The target was an integrative and conjugative element protein (TIGR02256 family) from Rhizobiaceae.

Target sequence: MQPDMIYAMGPKAYVLLPARVLAIMQSFVVGDEGQREAGGILIGSHRGDHIEIKDCTVPLRSDVRKRFLFDRKDRGHQKAAMTAWNSSGGTETFVGEWHSHPEDYPRPSSLDRSTWRDITMRENRKVIFMIVGRKELWAGWGKTGVIEPIYPVI

Starting minibinder: MSDEDLTEEEYVERQMEEFAEEAQEMMRELRASGSMSARELFYLVPKLLKKVYYYLMFIFNLN

Computed backbone of the complex, before any changes:
């Protein structure tokens, strides 16, 4: 059983990634599911400068899934974030997004970075970005057009 | 840069960065020993960092 992970965002802030959420994302890079990119949003809580990931969405009917593209079109992702906000009494919300690359060691493409920059310009808070691959998870955070990688502490 | 060249605010910030690095090593040790889960550490360590910060701010009268 793989453990929960903690990532450092600079020296004084952390991101918690539960093993359950990681396993969901990893399920989309194996077998037949690994033939097309998958993705969704990350849902969780801001705790000051820290981010606790609690859940994620997965591909929905209206999303575009191709070998080298996941385009989150389905309104169900935003609805899931709104449901989390309402059911948590205003503490759980959108905290980021994830998608898969059908490769062992993913790295963001120029398209990924462009899309992420647009997201960071719309959001007032730090946004977490994750790319799940077959052997590795790439992670980063962004705000106001700047994207930086983050790395596990444990 | 020596501590003698820092403002009190810069000194506090430097001390917090050094403590945060020590806290990361503590997290690795407590996790590896099985004493605490990652989730427990994620809730504990931020609270500890905040308490140390307020203590330093109080000492240097920077409230």
């Amino acid at each position: 059983m793989q453990p929960d992970m903690i990532y450092a965002m600079g020296p004084k802030a952390y991101v918690l990634l539960p093993a359950r959420v990681l396993a969901i994302m990893q399920s989309f890079v194996v077998g037949d599911e690994g033939q097309r990119e998958a993705g969704g949003i990350l849902i969780g809580s801001h705790r000051g400068d820290h981010i606790e990931i609690k859940d994620c969405t997965v591909p929905l009917r209206s999303d575009v899934r191709k070998r080298f593209l996941f385009d989150r079109k389905d309104r169900g992702h935003q609805k899931a974030a709104m449901t989390a906000w309402n059911s948590s009494g205003g503490t759980e919300t959108f905290v980021g997004e994830w998608h898969s690359h059908p490769e062992d060691y993913p790295r963001p493409s120029s398209l990924d970075r462009s899309t992420w920059r647009d997201i960071t310009m719309r959001e007032n808070r730090k946004v977490i970005f994750m790319i799940v691959g077959r052997k590795e998870l790439w992670a980063g955070w962004g705000k106001t057009g700047v994207i930086e990688p983050i790395y596990p502490v444990i | 840069m020596s501590d003698e060249d820092l403002t009190e605010e810069e000194y506090v910030e430097r001390q917090m960065e050094e403590f945060a690095e020590e806290a990361q090593e503590m997290m690795r040790e407590l996790r590896a020993s099985g004493s605490m889960s990652a989730r427990e550490l994620f809730y504990l360590v931020p609270k500890l960092l905040k308490k140390v910060y307020y203590y330093l701010m109080f000492i240097f009268n920077l409230n």

All structures and changes in binding described here are computational predictions, not experimental observations.

## Variant 1: F42Y

Phe42, on the binder's second helix, lay against the target's strand residues Tyr14, Val15, Leu16, Arg47, His50, Ile51 and Glu52. Changing it to Tyr sent computed binding sharply down. The variant could not be placed reliably on the target. Tyr adds only a hydroxyl, so the site may have lacked either room or a hydrogen-bonding partner for it.

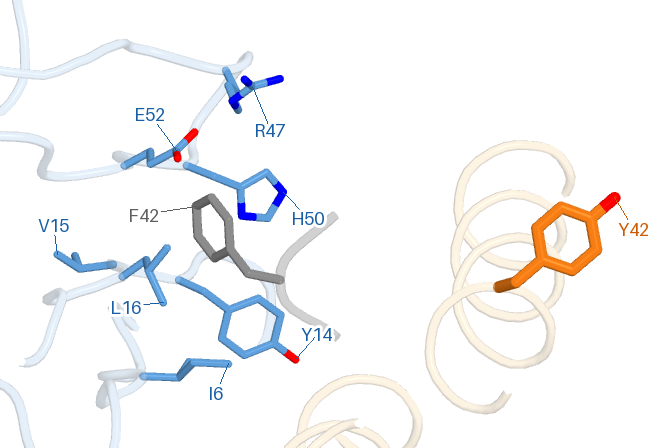
F42Y laid onto the parent's pose near target Tyr14, Leu16 and His50, with the old side chain gray, the new one orange and target residues blue. These views use one predicted model apiece and draw its polar contacts as dashes; the discussion ignores those that don't recur across predictions.

## Variant 2: R39P and P46L

Both changes were in helix 2, where Arg39 touched target Leu16 and formed a salt bridge with Glu52, and Pro46 rested on target His50. The pair underperformed badly in silico, leaving no trustworthy pose. Proline removes the charge at 39 and can distort a helix, but its effect could not be separated from that of Leu46.

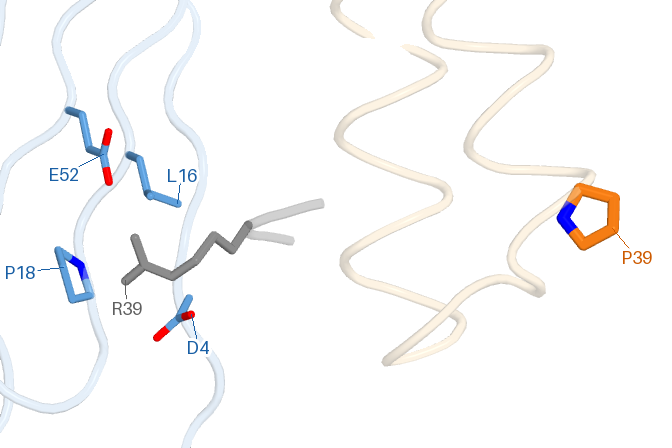
R39P laid onto the parent's pose near target Leu16 and Glu52.

## Variant 3: R28Q

Arg28, on helix 1, hydrogen-bonded to the backbone of target Val153 and leaned on Val153 and Ile154. With Gln in its place, computed binding stayed about level, and the parent was retained. Gln kept the hydrogen bond but lost the packing, while binder Ala20 and Arg39 lost contact with target Lys12 and Leu16, respectively. Arginine's charge and length seemed dispensable here.

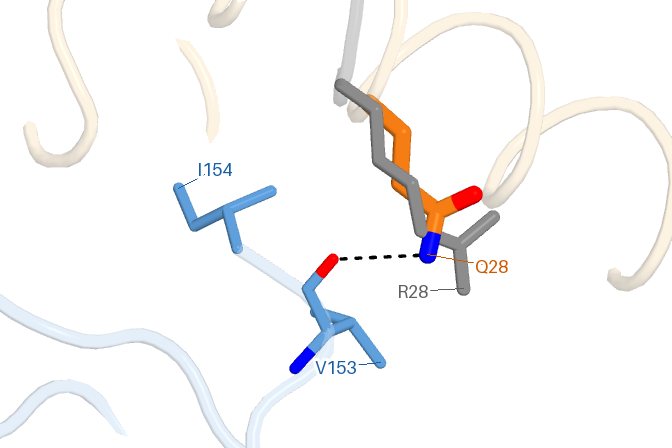
R28Q beside target Val153 and Ile154.

## Variant 4: R39K

This change shortened the binder side chain that reached target Leu16 and Glu52 while keeping its positive charge. The variant matched the parent in silico and was not carried forward. Lys39 only grazed those two residues, suggesting that a firm salt bridge was not essential.

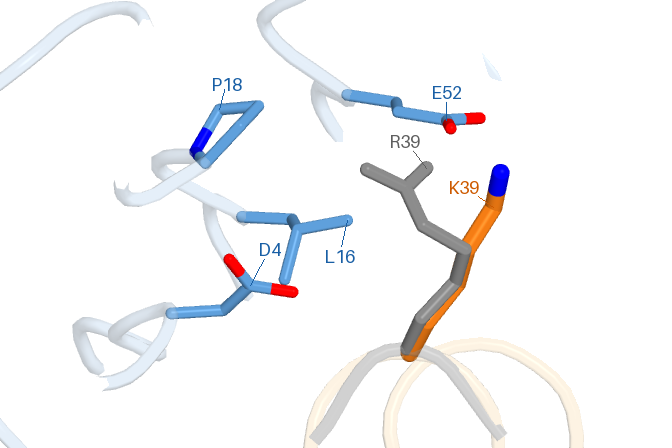
R39K near target Leu16 and Glu52.

## Variant 5: F42M

Met replaced the binder ring that sat among target Tyr14, Leu16, His50 and their neighbors. Computed binding went down steeply, and no dependable pose emerged. Met is hydrophobic but narrow and flexible, so it probably could not fill the space as a flat, rigid ring did.

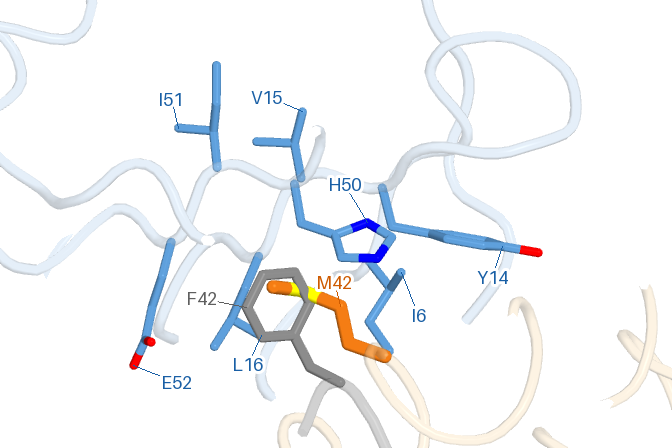
F42M with target Tyr14, Leu16, His50 and nearby residues.

## Variant 6: R39I

Binder Arg39, the partner of target Leu16 and Glu52, became Ile. This variant fell far behind the parent in silico, with its placement uncertain. Since Lys had been tolerated, the position appeared to prefer a long, flexible, positive side chain to a branched hydrophobe next to the acidic Glu52.

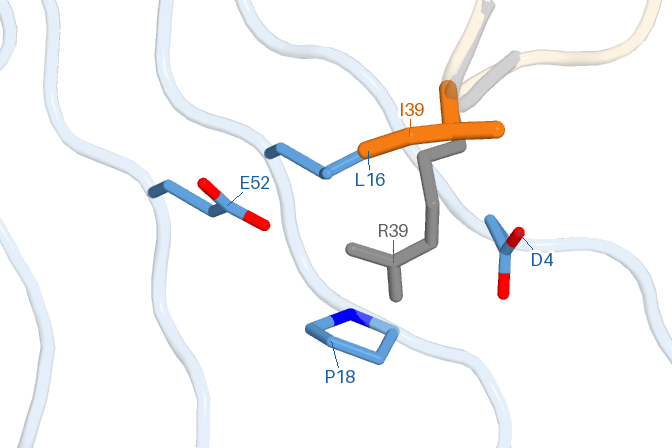
R39I near target Leu16 and Glu52.

## Variant 7: Q24D and A38G

Gln24 on helix 1 contacted target Tyr14 and Val153, and Ala38 on helix 2 fitted against target Asp4 and Ile6. Changing both brought computed binding down heavily and left no credible pose. Asp puts a charge beside largely nonpolar groups, while Gly removes a methyl and loosens a helix. Either or both could have been responsible.

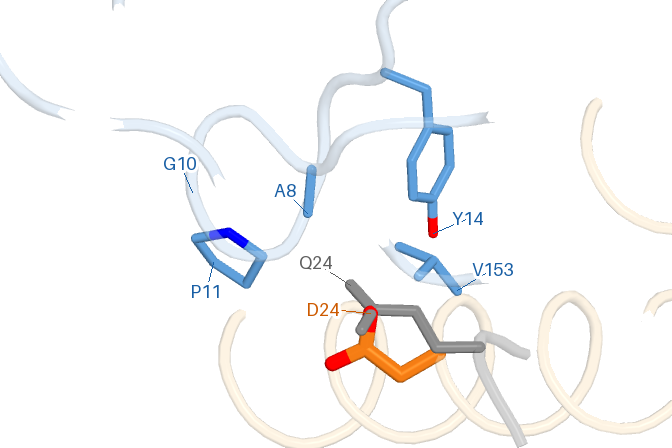
Q24D laid onto the parent's pose near target Tyr14 and Val153.

## Variant 8: E17D and R28V

In helix 1, Glu17 only brushed target Pro11, whereas Arg28 engaged Val153 and Ile154 and hydrogen-bonded to the Val153 backbone. The variant outperformed the parent in silico and took its place. Asp17 formed a salt bridge with target Lys12, joining the one from binder Glu13. Val28 gave up the hydrogen bond and made only light contact with Val153. The extra charge pairing may have helped, as may a compact hydrophobe at 28, but the two arrived together.

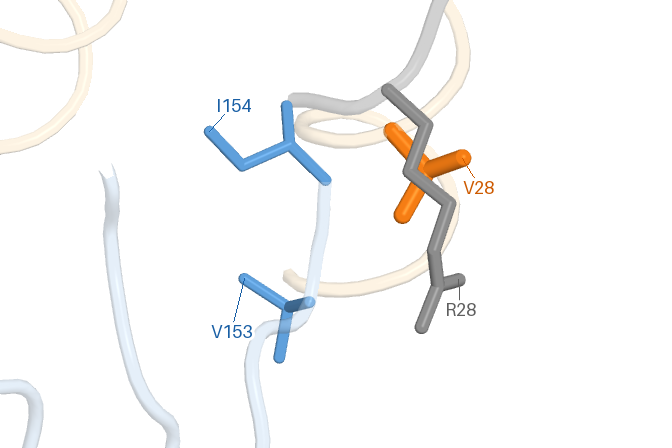
R28V beside target Val153 and Ile154.

## Variant 9: P46I

Pro46, in the binder's second helix, touched target His50. Computed binding went up with Ile, making this the new parent. Ile46 reached both His50 and Arg47, and binder Ala38 gained contact with target Ile154, although binder Phe42 and Tyr43 lost their respective contacts with Ile51 and Arg47. Ile likely helped by covering more of the strand surface and restoring a backbone NH to the helix.

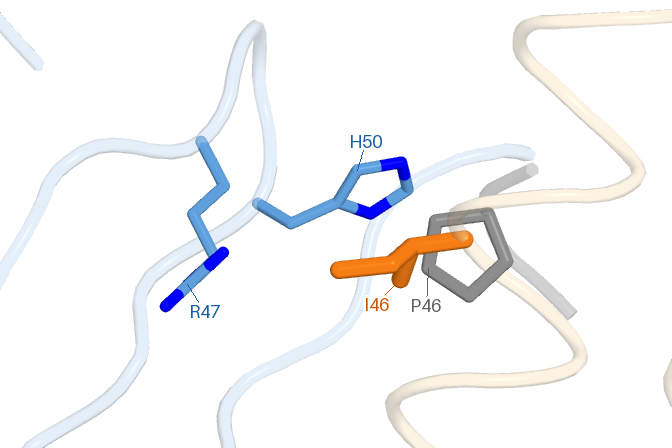
P46I against target Arg47 and His50.

## Variant 10: R31Y and R39K

Arg31 on helix 1 rested against the target's terminal Ile154, and Arg39 on helix 2 paired with target Glu52. Together the changes raised computed binding, and both were carried forward. Tyr31 kept the Ile154 contact, while Lys39 only skimmed Asp4, Leu16 and Glu52. Binder Val28 and Ala38 lost contact with Ile154. Because R39K alone had been neutral in the starting design, an aromatic ring against Ile154 was the likelier source of the gain.

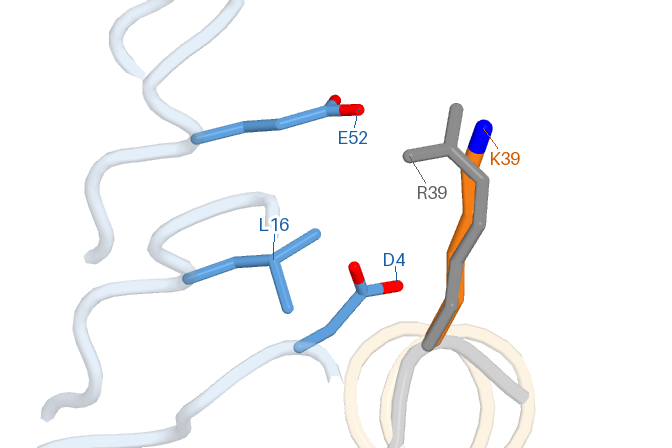
R39K near target Asp4, Leu16 and Glu52.

## Variant 11: V28R

Binder Val28, which lightly touched target Val153, was returned to Arg. The reversion underperformed in silico. Both Arg28 and binder Met27 now pressed on Val153, but the original backbone hydrogen bond did not return. These added contacts did not explain the loss, though the result favored keeping Val in this background.

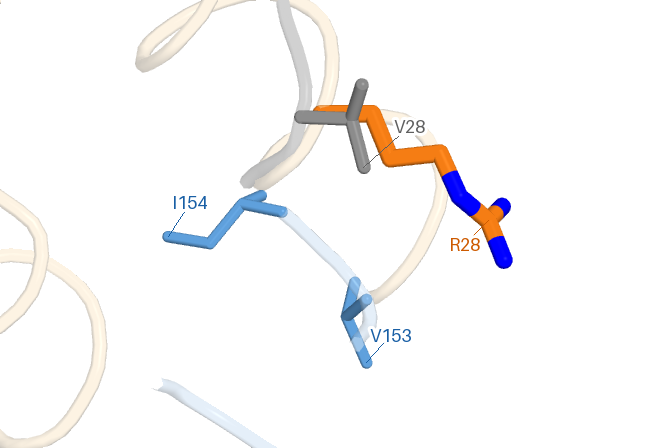
V28R beside target Val153 and Ile154.

## Variant 12: L41M

Leu41 on helix 2 had only a glancing contact with target Ile154. Computed binding went down when it became Met. The new side chain made a similarly faint contact with target Ile6, so the interface offered little explanation. Leu may have supported the binder's own fold better.

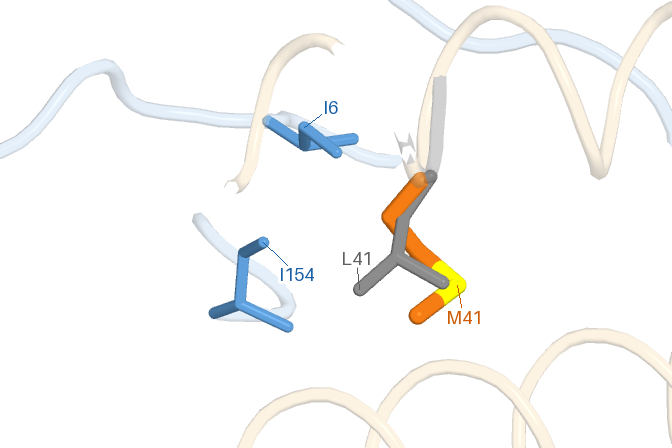
L41M near target Ile6 and Ile154.

## Variant 13: F60Y

Phe60, near the end of helix 2, had no lasting contact with the target. The Tyr variant performed about as well as the parent in silico and was not adopted. Tyr60 also stayed clear of the interface, which probably explains why its hydroxyl mattered so little.

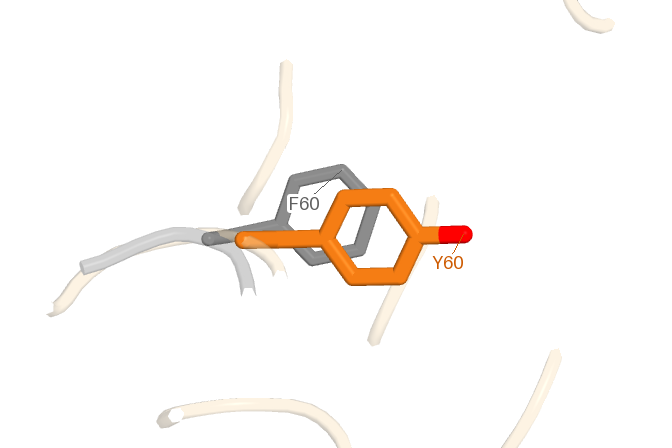
F60Y, with no target residue close enough to draw.

## Variant 14: E13L and Q24A

Two polar residues on helix 1 were changed: Glu13, which formed a salt bridge with target Lys12, and Gln24, which now hydrogen-bonded to target Tyr14 and contacted Val153. Computed binding dropped a long way. Leu13 and Ala24 barely reached those partners. Losing a salt bridge and a hydrogen bond together was a plausible cause, with the share of each unknown.

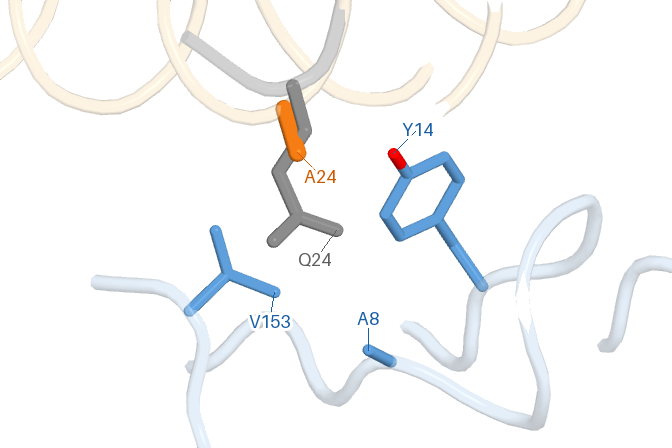
Q24A near target Tyr14 and Val153.

## Variant 15: E13D and V45P

Glu13 on helix 1 paired with target Lys12, and Val45 on helix 2 lay against target Tyr14. The variant underperformed by a wide margin in silico. Neither new residue held a target contact, and the binder shifted. Its Met16, Asp17 and Ala20 all left Lys12, while Tyr31 picked up target Ile6 and Val153 and Lys39 paired with target Asp4. A shorter acid at 13, a proline disturbing helix 2, or both may have dislodged it.

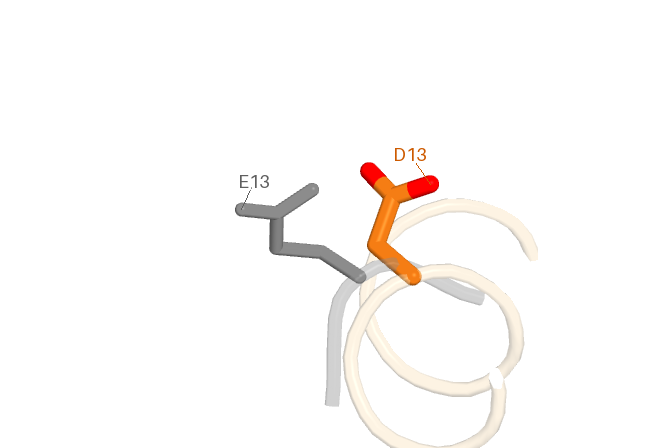
E13D, with the old binder laid onto the new pose and no target residue close enough to draw.

## Variant 16: R14K

Binder Arg14 sat on helix 1 without steadily touching the target. Swapping it for Lys left computed binding essentially unchanged, so the parent stayed. Lys14 made no steady contact either, as might be expected for a conservative change away from the interface.

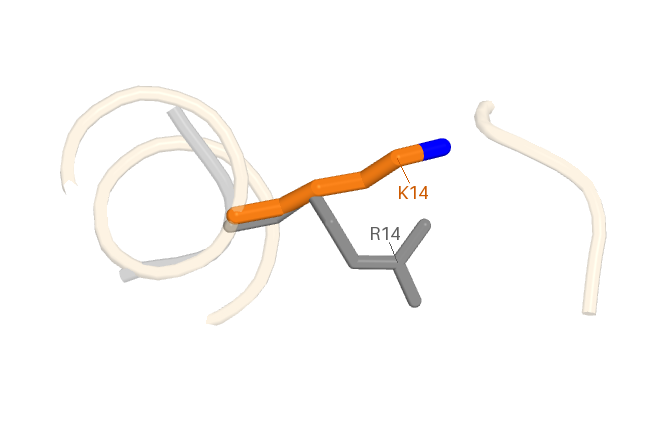
R14K, with no target residue close enough to draw.

## Variant 17: F42L and Y43F

In the parent, Phe42 contacted target Ile6, Tyr14, Val15, Leu16, His50 and Glu52, and the neighboring Tyr43 lay against Glu52 and hydrogen-bonded to it. Computed binding went far down with this pair, and the pose became unreliable. Leu removed the central ring and Phe removed the hydrogen-bonding hydroxyl, so both may have contributed.

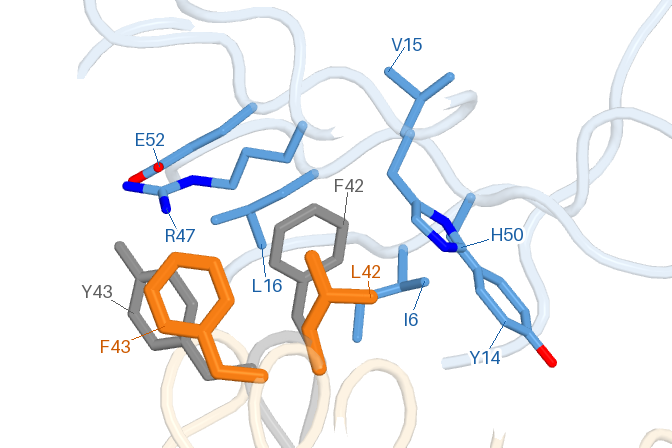
F42L and Y43F with target Tyr14, Leu16, His50, Glu52 and nearby residues.

## Variant 18: Y31R

Binder Tyr31, resting on target Ile154, was changed back to Arg. The variant greatly underperformed in silico and had no well-defined pose. This isolated the value of Tyr31 in the parent, where its ring presumably suited the nonpolar Ile154. Earlier designs had bound in the model with Arg31, however, so the size of the loss seemed to depend on the other changes, perhaps Lys39.

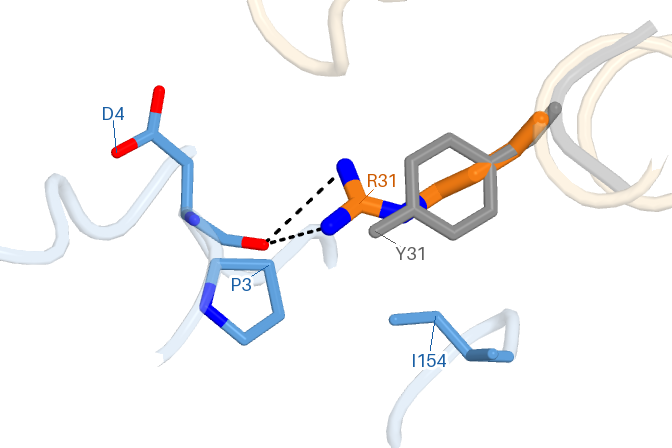
Y31R near target Pro3, Asp4 and Ile154.

## Variant 19: F42L and Y43W

These changes replaced binder Phe42, spanning the target's strands, and Tyr43, hydrogen-bonded to target Glu52. Computed binding fell markedly. Leu42 retained only Ile6, Tyr14 and Leu16, and Trp43 had no stable contact. Binder Lys39 gained Leu16 and a salt bridge with Glu52, but binder Ala38, Ile46 and Leu49 lost target Asp4, Arg47 and Tyr14, respectively. Poorer filling at 42 and the missing hydrogen bond at 43 were both plausible causes.

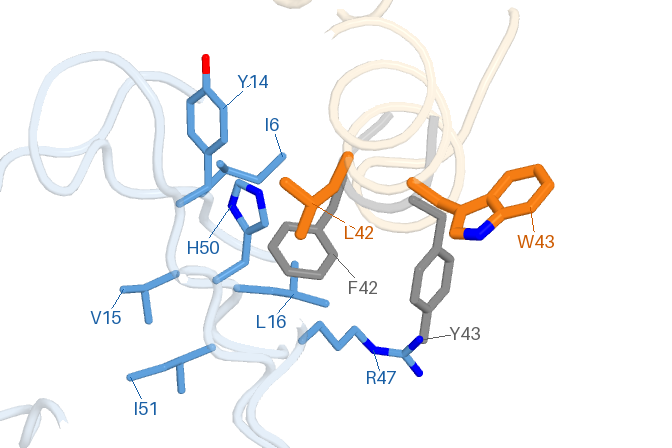
F42L and Y43W with target Ile6, Tyr14, Leu16, His50 and nearby residues.

## The final design

Variant 10 was the best overall, carrying E17D, R28V, R31Y, R39K and P46I. It far outperformed the starting design in silico, and its interface was predicted with confidence.

Final sequence: MSDEDLTEEEYVERQMDEFAEEAQEMMVELYASGSMSAKELFYLVIKLLKKVYYYLMFIFNLN

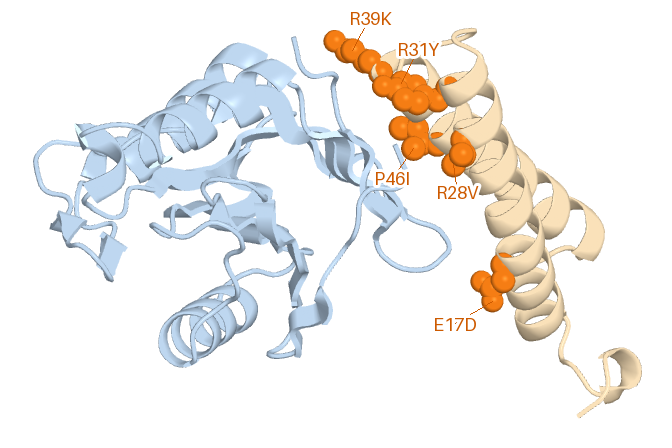
The final complex, with the target pale blue, the binder pale orange and side chains that differ from the start shown as orange spheres.

## What the predictions favor

The predictions favor Phe at binder position 42, set into the target's strands around Tyr14, Leu16 and His50. Around it, they favor Ile46 against target Arg47 and His50, and a long, positive Arg or Lys at 39 near Glu52. Binder Met27, Val45 and Leu49 provide nonpolar cover for target Tyr14. At the target's C-terminus, Tyr31 and a compact Val28 are preferred over arginines.

The best model also has binder Glu13 and Asp17 pairing with target Lys12, Gln24 and Tyr43 hydrogen-bonding to Tyr14 and Glu52, and Ala38 fitting against Asp4 and Ile6. These are worth preserving, although they were changed only in pairs and their individual importance is uncertain.

The predictions argue against Tyr or Met at 42, Ile at 39 and Met at 41. Leu at 42 and new prolines in helix 2 also appeared only in variants with much lower computed binding. Binder positions 14 and 60 tolerated conservative changes but offered no predicted gain.